Editing a nanobody against the toxin RelE

The starting design is a nanobody (VHH) that sits against a helical face and neighbouring loop of its target, the addiction module toxin RelE. All structures and outcomes here come from computation, and none has been checked by experiment.

Target sequence: MVTEWSIETYETSGGSKPVDEFIQKQQPKTIAKIIHHNILLRQYGNRLGMPHAKNLGSGLFELRIRGKEEIRIFYCFKQKTVFLLHAFKKQTRKTPQRELEVALKRIEELLT

Starting nanobody: EVQLVESGGGLVQAGGSLRLSCVASGINIADDLIAWYRQPPGNERDWVATIVDEAIFYADSVKGRFTVSRDNAKNTLYLQMNSLEPEDTATYYCWDEDNAIWGQGTLVTVSS

Predicted complex (target, then binder):
């Protein structure tokens, strides 16, 4: 049996899916890299670690997609499902605190 | 023309070793996410190992026995396979994430 984690993306109260929308806006090569990294995430789930993912604490994780474009995807786990919370293109060396706070708010919404 | 050409497959007895090569032409794979996959007879293609920047990941089934390396000057990715088992019998494929191409494959047969 393939023990595979389910991946879901965060959905707003209005029914939009921001991570899906972000991915759809990316160039084809970047989309392909995201898909490949999701293969690893499905296989390993919460065991996926550096360099592809980082545990940020408080149940928050960061998928790190490197190349000509630097992509970050924050995610968390609920039961056996991976929830992709927030994705962004890193345009500066430091991740803005604002991006982190979006993900933390969405975790609270999912867990309550 | 962009292509990946795998070579080095063949017949080997259990416990033996083989070294596979994936030579890229028409593209530079130095900065690309590159991976090895394998397809056992009658089965689906399965992920084996990935090299991306400084990181290399292996499927659990091959850890400790297989080693991925690359030679950027030769635009080549390698897979060193040691302690081969009959379950390693498969066609091995190289995948370049940035250019979304498969090689034609090289057959590895491990006899008991």
């Amino acid at each position: 049996m393939v023990t595979e984690w389910s991946i879901e993306t965060y959905e707003t109260s209005g029914g939009s899916k921001p991570v899906d929308e972000f991915i759809q806006k990316q160039q084809p090569k970047t989309i392909a890299k995201i898909i490949h990294h999701n293969i690893l995430l499905r296989q390993y789930g919460n065991r996926l670690g550096m360099p592809h993912a980082k545990n940020l604490g408080s149940g928050l994780f960061e998928l790190r997609i490197r190349g000509k474009e630097e992509i970050r995807i924050f995610y968390c786990f609920k039961q056996k499902t991976v929830f992709l919370l927030h994705a962004f293109k890193k345009q500066t060396r430091k991740t803005p605190q604002r991006e982190l706070e979006v993900a933390l708010k969405r975790i609270e919404e999912l867990l309550t | 023309e962009v292509q990946l050409v795998e070579s080095g497959g063949g017949l080997v007895q259990a416990g033996g070793s083989l070294r596979l090569s994936c030579v890229a032409s028409g593209i530079n794979i130095a900065d690309d996410l590159i991976a090895w996959y394998r397809q056992p007879p009658g089965n689906e293609r399965d992920w084996v190992a990935t090299i991306v920047d400084e990181a290399i990941f292996y499927a659990d089934s091959v850890k400790g026995r297989f080693t991925v390396s690359r030679d950027n000057a030769k635009n080549t990715l390698y897979l060193q396979m040691n302690s081969l088992e009959p379950e390693d019998t498969a066609t091995y494929y190289c995948w370049d994430e940035d250019n979304a191409i498969w090689g034609q494959g090289t057959l590895v047969t491990v006899s008991s």

Numbering runs sequentially along each chain, with no antibody scheme, and every edit is to the binder. The target's helical His36 is surrounded by binder Leu33, Tyr37, Thr50 and Glu97, with Tyr37 and Thr50 hydrogen-bonding to it. The binder's framework Trp47 covers target Leu40, Gln43 and Tyr44. In the binder's CDR2, Phe57 lies on the target loop and Tyr58 makes a backbone hydrogen bond to target Tyr44.

Binder Ala35 in CDR1 grazes target His36, Phe57 rests on target Pro51 and His52, and Glu97 in CDR3 meets target Ala32 and His36. Where does a variant with A35L, F57L and E97R land relative to the start? It is predicted to fall below it. No reliable bound arrangement emerges, and this variant cannot separate the effects of its edits.

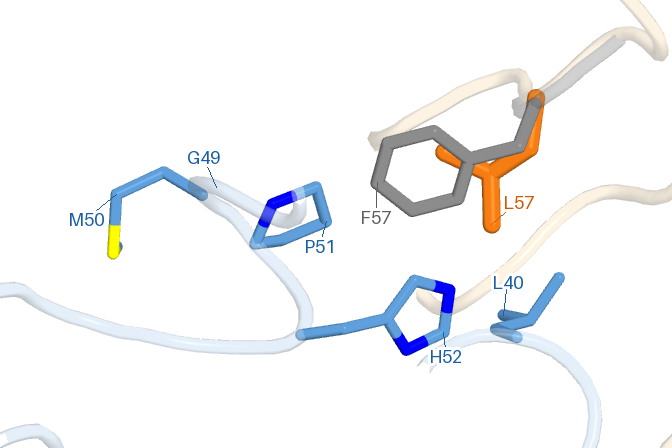
F57L overlaid on the earlier pose near target Pro51 and His52, with the old side chain gray, the new one orange and target residues blue. These views use one predicted model apiece and draw its polar contacts as dashes; the description keeps to bonds found in a majority of the models.

Is there any benefit from F57L alone, which removes the aromatic ring lying on target Pro51 and His52? The prediction shows neither benefit nor harm, and the edit is not kept. The ring seems dispensable in the starting design, although leucine's placement is uncertain.

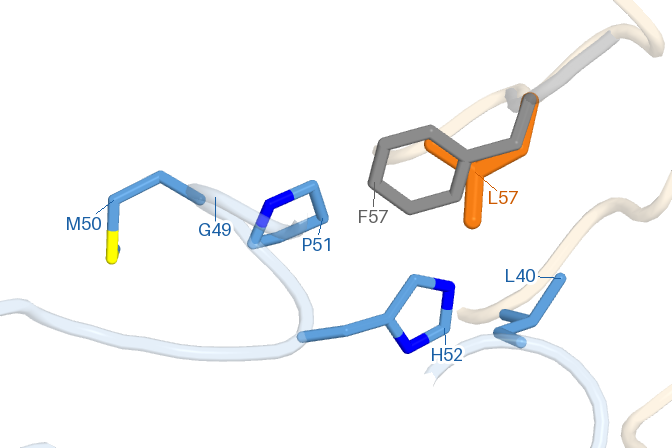
F57L superimposed on the earlier pose, beside target Leu40, Pro51 and His52.

Does A35L alone, enlarging the alanine at the edge of target His36, gain or lose affinity? It loses predicted affinity. The modelled complex is unreliable, but a plausible reading is that leucine crowds an already enclosed histidine.

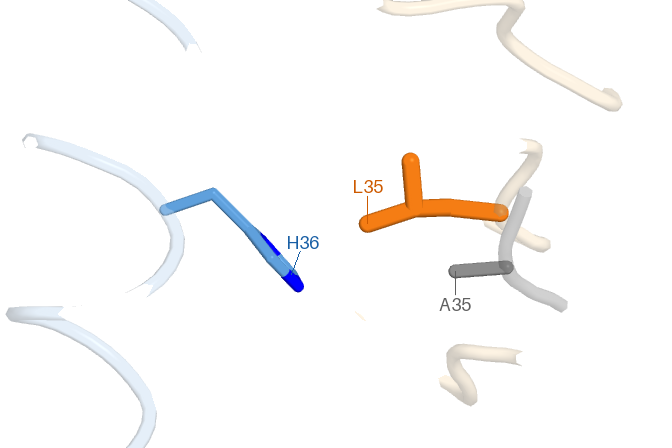
A35L beside target His36.

A35Y and F57W enlarge the binder residues by target His36 and by target Pro51 and His52, respectively, while E97D shortens the one against target Ala32 and His36. Would you call the result stronger or weaker? Weaker, by prediction, with no dependable fit. Crowding at binder position 35 would match the leucine result, though the other edits may contribute.

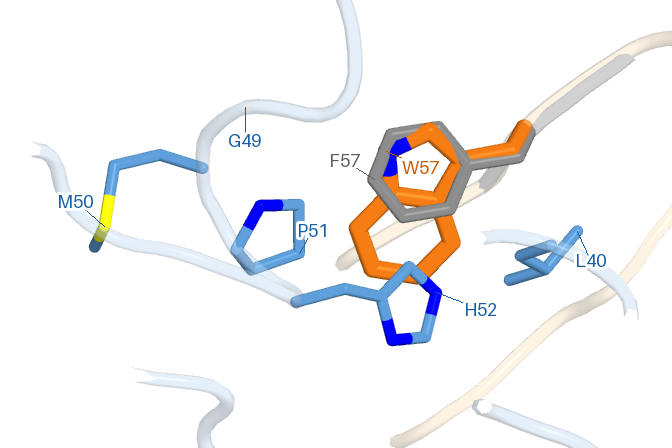
F57W laid onto the earlier pose near target Met50, Pro51 and His52.

Would you keep or drop E97K, which reverses the charge of the glutamate against target Ala32 and His36? Drop it, since predicted binding suffers. Its contacts cannot be read with confidence, but a positive side chain may be unwelcome beside a target helix bearing Lys29 and Lys33.

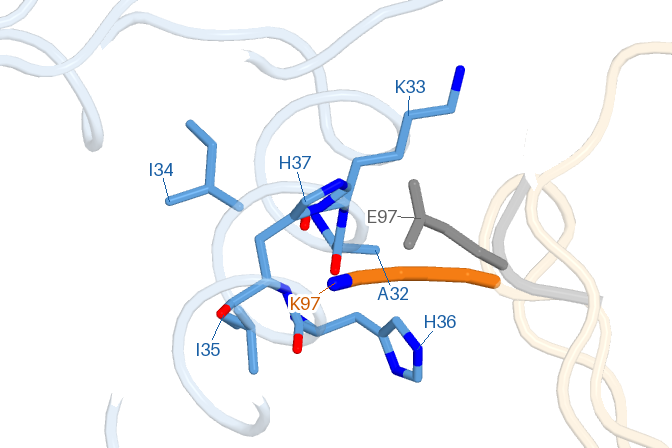
E97K overlaid on the earlier pose beside target Ala32, Lys33 and His36.

Where does E97D land, keeping the negative charge by target Ala32 and His36 on a shorter side chain? It is computed to be on par with the start, which remains the best design so far. Aspartate retains both contacts and adds a hydrogen bond to the backbone of target Lys33, so an extra bond need not bring a gain.

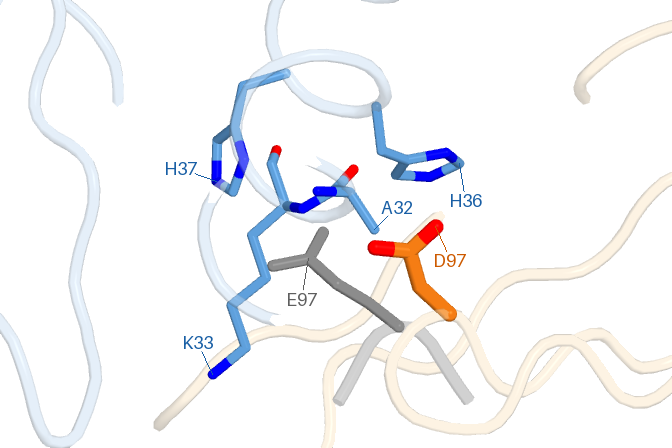
E97D with target Ala32, Lys33, His36 and His37.

Binder Leu33 leans on target His36, Thr50 hydrogen-bonds to that histidine, and Ala59 in CDR2 brushes target Tyr44. Is there any benefit from L33F, T50S and A59L together? None: the set is a predicted liability. The binder finds no convincing placement, perhaps because reshaping the histidine's neighbours disturbs their fit.

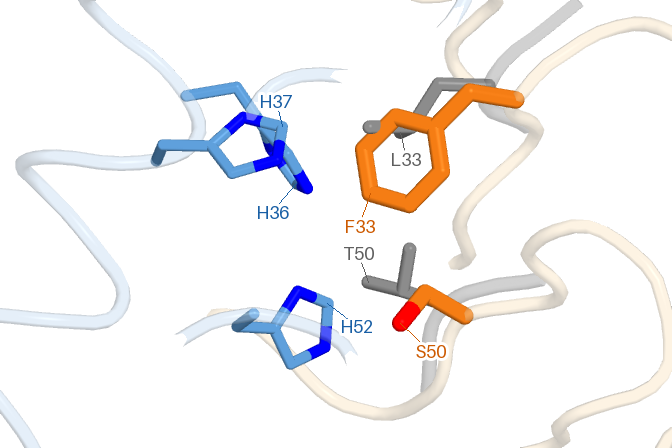
L33F and T50S near target His36, His37 and His52.

In the binder's CDR2, Val52 and Ala55 have no lasting target contact, while Tyr58 makes its backbone bond to target Tyr44. Does combining V52P, A55E and Y58R gain or lose affinity? It loses affinity in the prediction and leaves the binding geometry unresolved. Proline could distort the loop, or the new charges could be poorly placed.

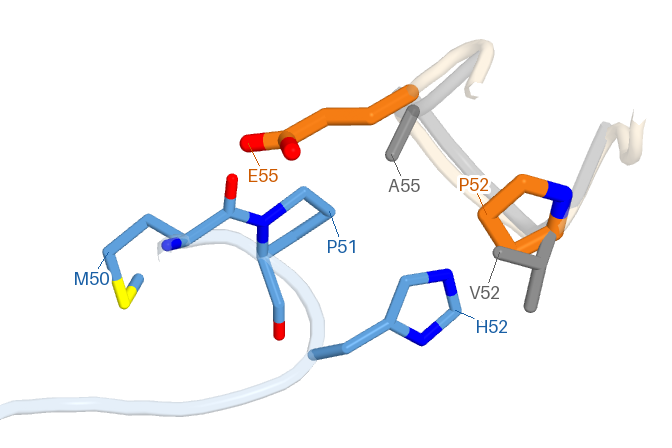
V52P and A55E set onto the earlier pose near target Met50, Pro51 and His52.

Binder Thr50 bonds to target His36, Glu97 lies against target Ala32 and His36, and Asp98 just reaches target Lys29 and Lys33. Would T50V, E97Q and D98S make a stronger or weaker binder? A weaker one is predicted, without a trustworthy structure. Valine lacks threonine's hydrogen-bonding hydroxyl, and the CDR3 edits remove negative charge near the lysines, so either change could matter.

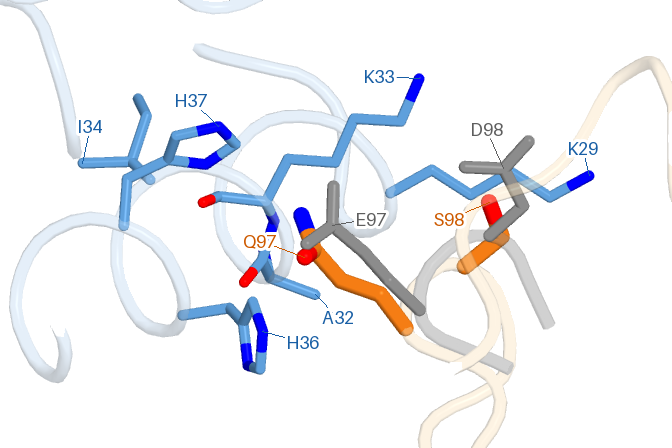
E97Q and D98S overlaid on the earlier pose by target Lys29, Lys33 and His36.

Binder Ala55 in CDR2 and Ala100 in CDR3 make no steady contact, while Glu97 meets target Ala32 and His36. Would you keep or drop A55V, E97G and A100V together? Keep them: predicted binding improves greatly, making this the best design so far. Binder Val55 now rests on target Pro51, Val100 lies along target Lys29 and Lys33, and Gly97 only skims that last lysine.

The whole binder also shifts. Its Asp31 gains a backbone hydrogen bond to target Arg66, its Val52 reaches target Pro51 and its Phe57 reaches target Tyr44, while its Leu33 leaves target His36. The valines plausibly supply nonpolar surface for the proline ring and the lysines' hydrocarbon stems, and glycine may allow the shift, but no edit can be credited alone.

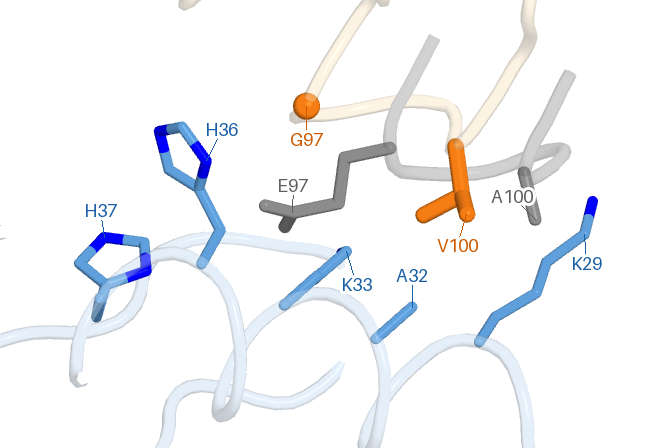
E97G and A100V beside target Lys29, Ala32, Lys33 and His36.

In this new design, binder Asp32 has no steady partner, Val52 contacts target Pro51, and Val100 contacts target Lys29 and Lys33. Where does a variant with D32N, V52L and V100D land? Far below the best design so far, by prediction, with no well-defined complex. Aspartate might seem a match for lysines, yet it gives up valine's nonpolar surface. That is one possible cause, which this combination does not isolate.

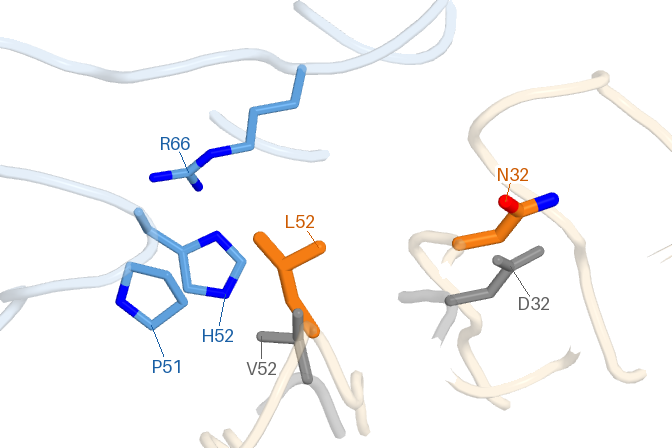
V52L and D32N near target Pro51, His52 and Arg66.

Binder Phe57 now sits against target Tyr44, Leu48 and His52. Is there any binding benefit from F57R? Yes, a predicted benefit, and the edit is carried forward. Arginine keeps the contact with target Tyr44 and hydrogen-bonds to the backbone of target Leu48 and Met50. It probably suits this loop because its long stem can lie against a ring while its tip donates bonds to carbonyl oxygens. Binder Leu33 and Val52 also gain contact with target Arg66.

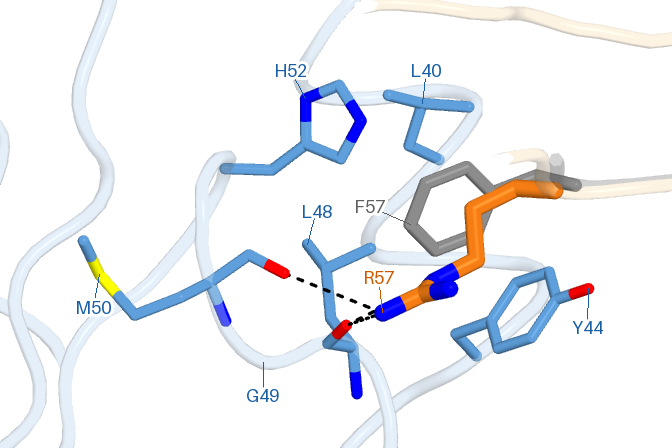
F57R among target Tyr44, Leu48, Met50 and His52.

Binder Asp31 in CDR1 makes a backbone hydrogen bond to target Arg66. Does D31Y gain or lose affinity? Neither: predicted affinity is about the same, and aspartate stays. Tyrosine makes the same bond, which presumably survives because it uses the binder's main chain.

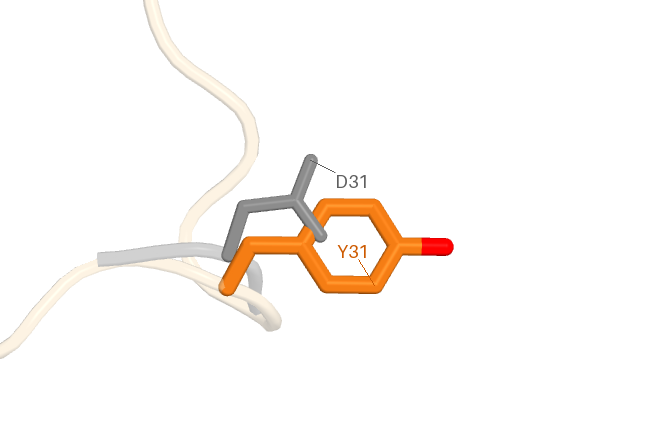
D31Y, with no target residue near enough to be drawn.

If L33S replaced the CDR1 leucine resting against target Arg66, would the binder be stronger or weaker? Much weaker, according to the prediction, and its position on the target becomes uncertain. Small, polar serine probably cannot fill the space that leucine occupies.

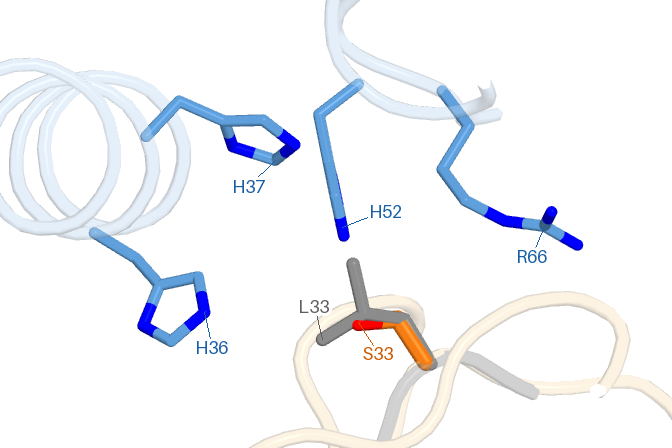
L33S superimposed on the earlier pose near target His36, His52 and Arg66.

Binder Arg57 contacts target Tyr44 and bonds to the backbone of target Leu48 and Met50. Would you keep or drop R57L? Drop it, because predicted binding suffers badly and no clear complex forms. Leucine's side chain cannot make those hydrogen bonds, a likely cost. It was tolerated in place of phenylalanine in the starting design, which suggests that this position matters more in the shifted pose.

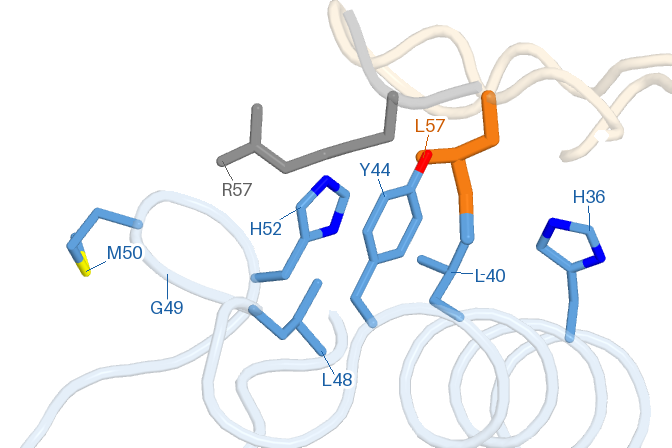
R57L beside target Tyr44, Leu48 and Met50.

Binder Asp31 has its backbone bond to target Arg66, Val52 lies against target Pro51 and Arg66, and Asp53 only brushes that same pair. Where does a variant with D31Q, V52L and D53G land relative to the best design so far? Above it in the prediction, so the edits are kept. Binder Gln31 preserves the backbone bond, Leu52 spans target Pro51, His52 and Arg66, and Gly53 has no lasting contact. Binder Leu33 moves from target Arg66 to target His52.

Leucine may cover the target loop more fully, with glycine letting CDR2 adjust. However, V52L also appears in the much poorer variant with D32N and V100D, so its own contribution is unsettled.

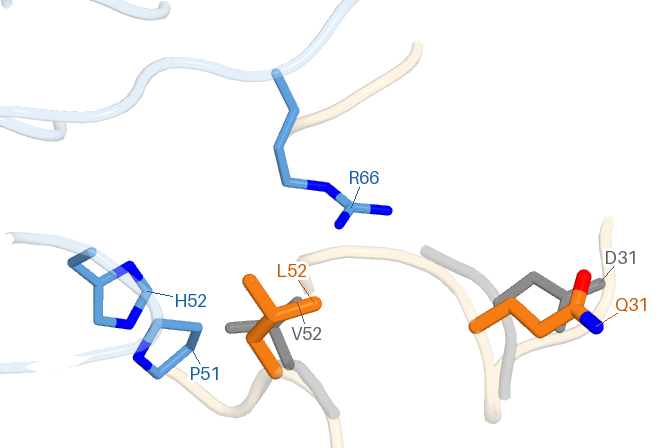
V52L and D31Q near target Pro51, His52 and Arg66.

This last variant is the best overall, with a confidently modelled interface and far better predicted binding than the start. It carries D31Q, V52L, D53G, A55V, F57R, E97G and A100V.

Final nanobody: EVQLVESGGGLVQAGGSLRLSCVASGINIAQDLIAWYRQPPGNERDWVATILGEVIRYADSVKGRFTVSRDNAKNTLYLQMNSLEPEDTATYYCWDGDNVIWGQGTLVTVSS

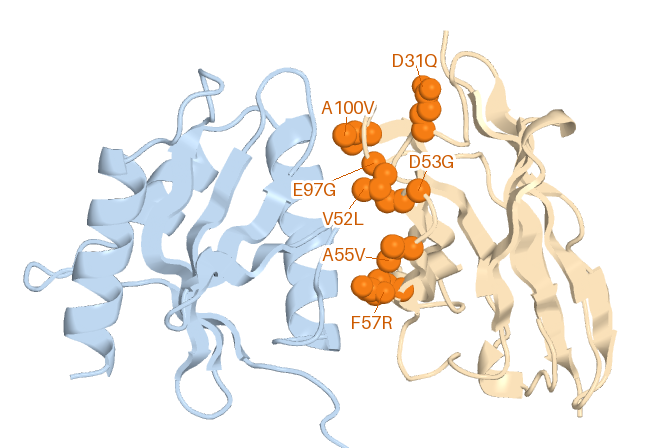
The final complex, with the target pale blue, the binder pale orange and side chains that differ from the start as orange spheres.

The predictions favor a binder that holds both RelE's helical face and its adjoining loops. On the helix, binder Tyr37 and Thr50 offer hydrogen bonds to target His36, with Trp95 alongside, while the broad ring of binder Trp47 covers target Ile39, Leu40 and Gln43. Binder Asp60 bonds to target Gln43, Tyr58 makes a backbone bond to target Tyr44, and acidic Asp98 forms a salt bridge with target Arg66. None of these binder residues is edited alone, so their importance is inferred from the structure.

The clearest predicted preferences are for arginine at binder position 57, where it can bond to the target loop's backbone, and for leucine's nonpolar bulk at 33. With support only from combined edits, the predictions also favor aliphatic side chains at binder positions 52 and 55 around target Pro51, valine at 100 against the target's lysines, and glycine at 53 and 97. Binder position 31 appears permissive because it bonds through its backbone. The edits to avoid, by prediction, are serine at 33 and leucine in place of arginine at 57, along with added bulk at 35 and positive charge at 97, at least in the starting pose.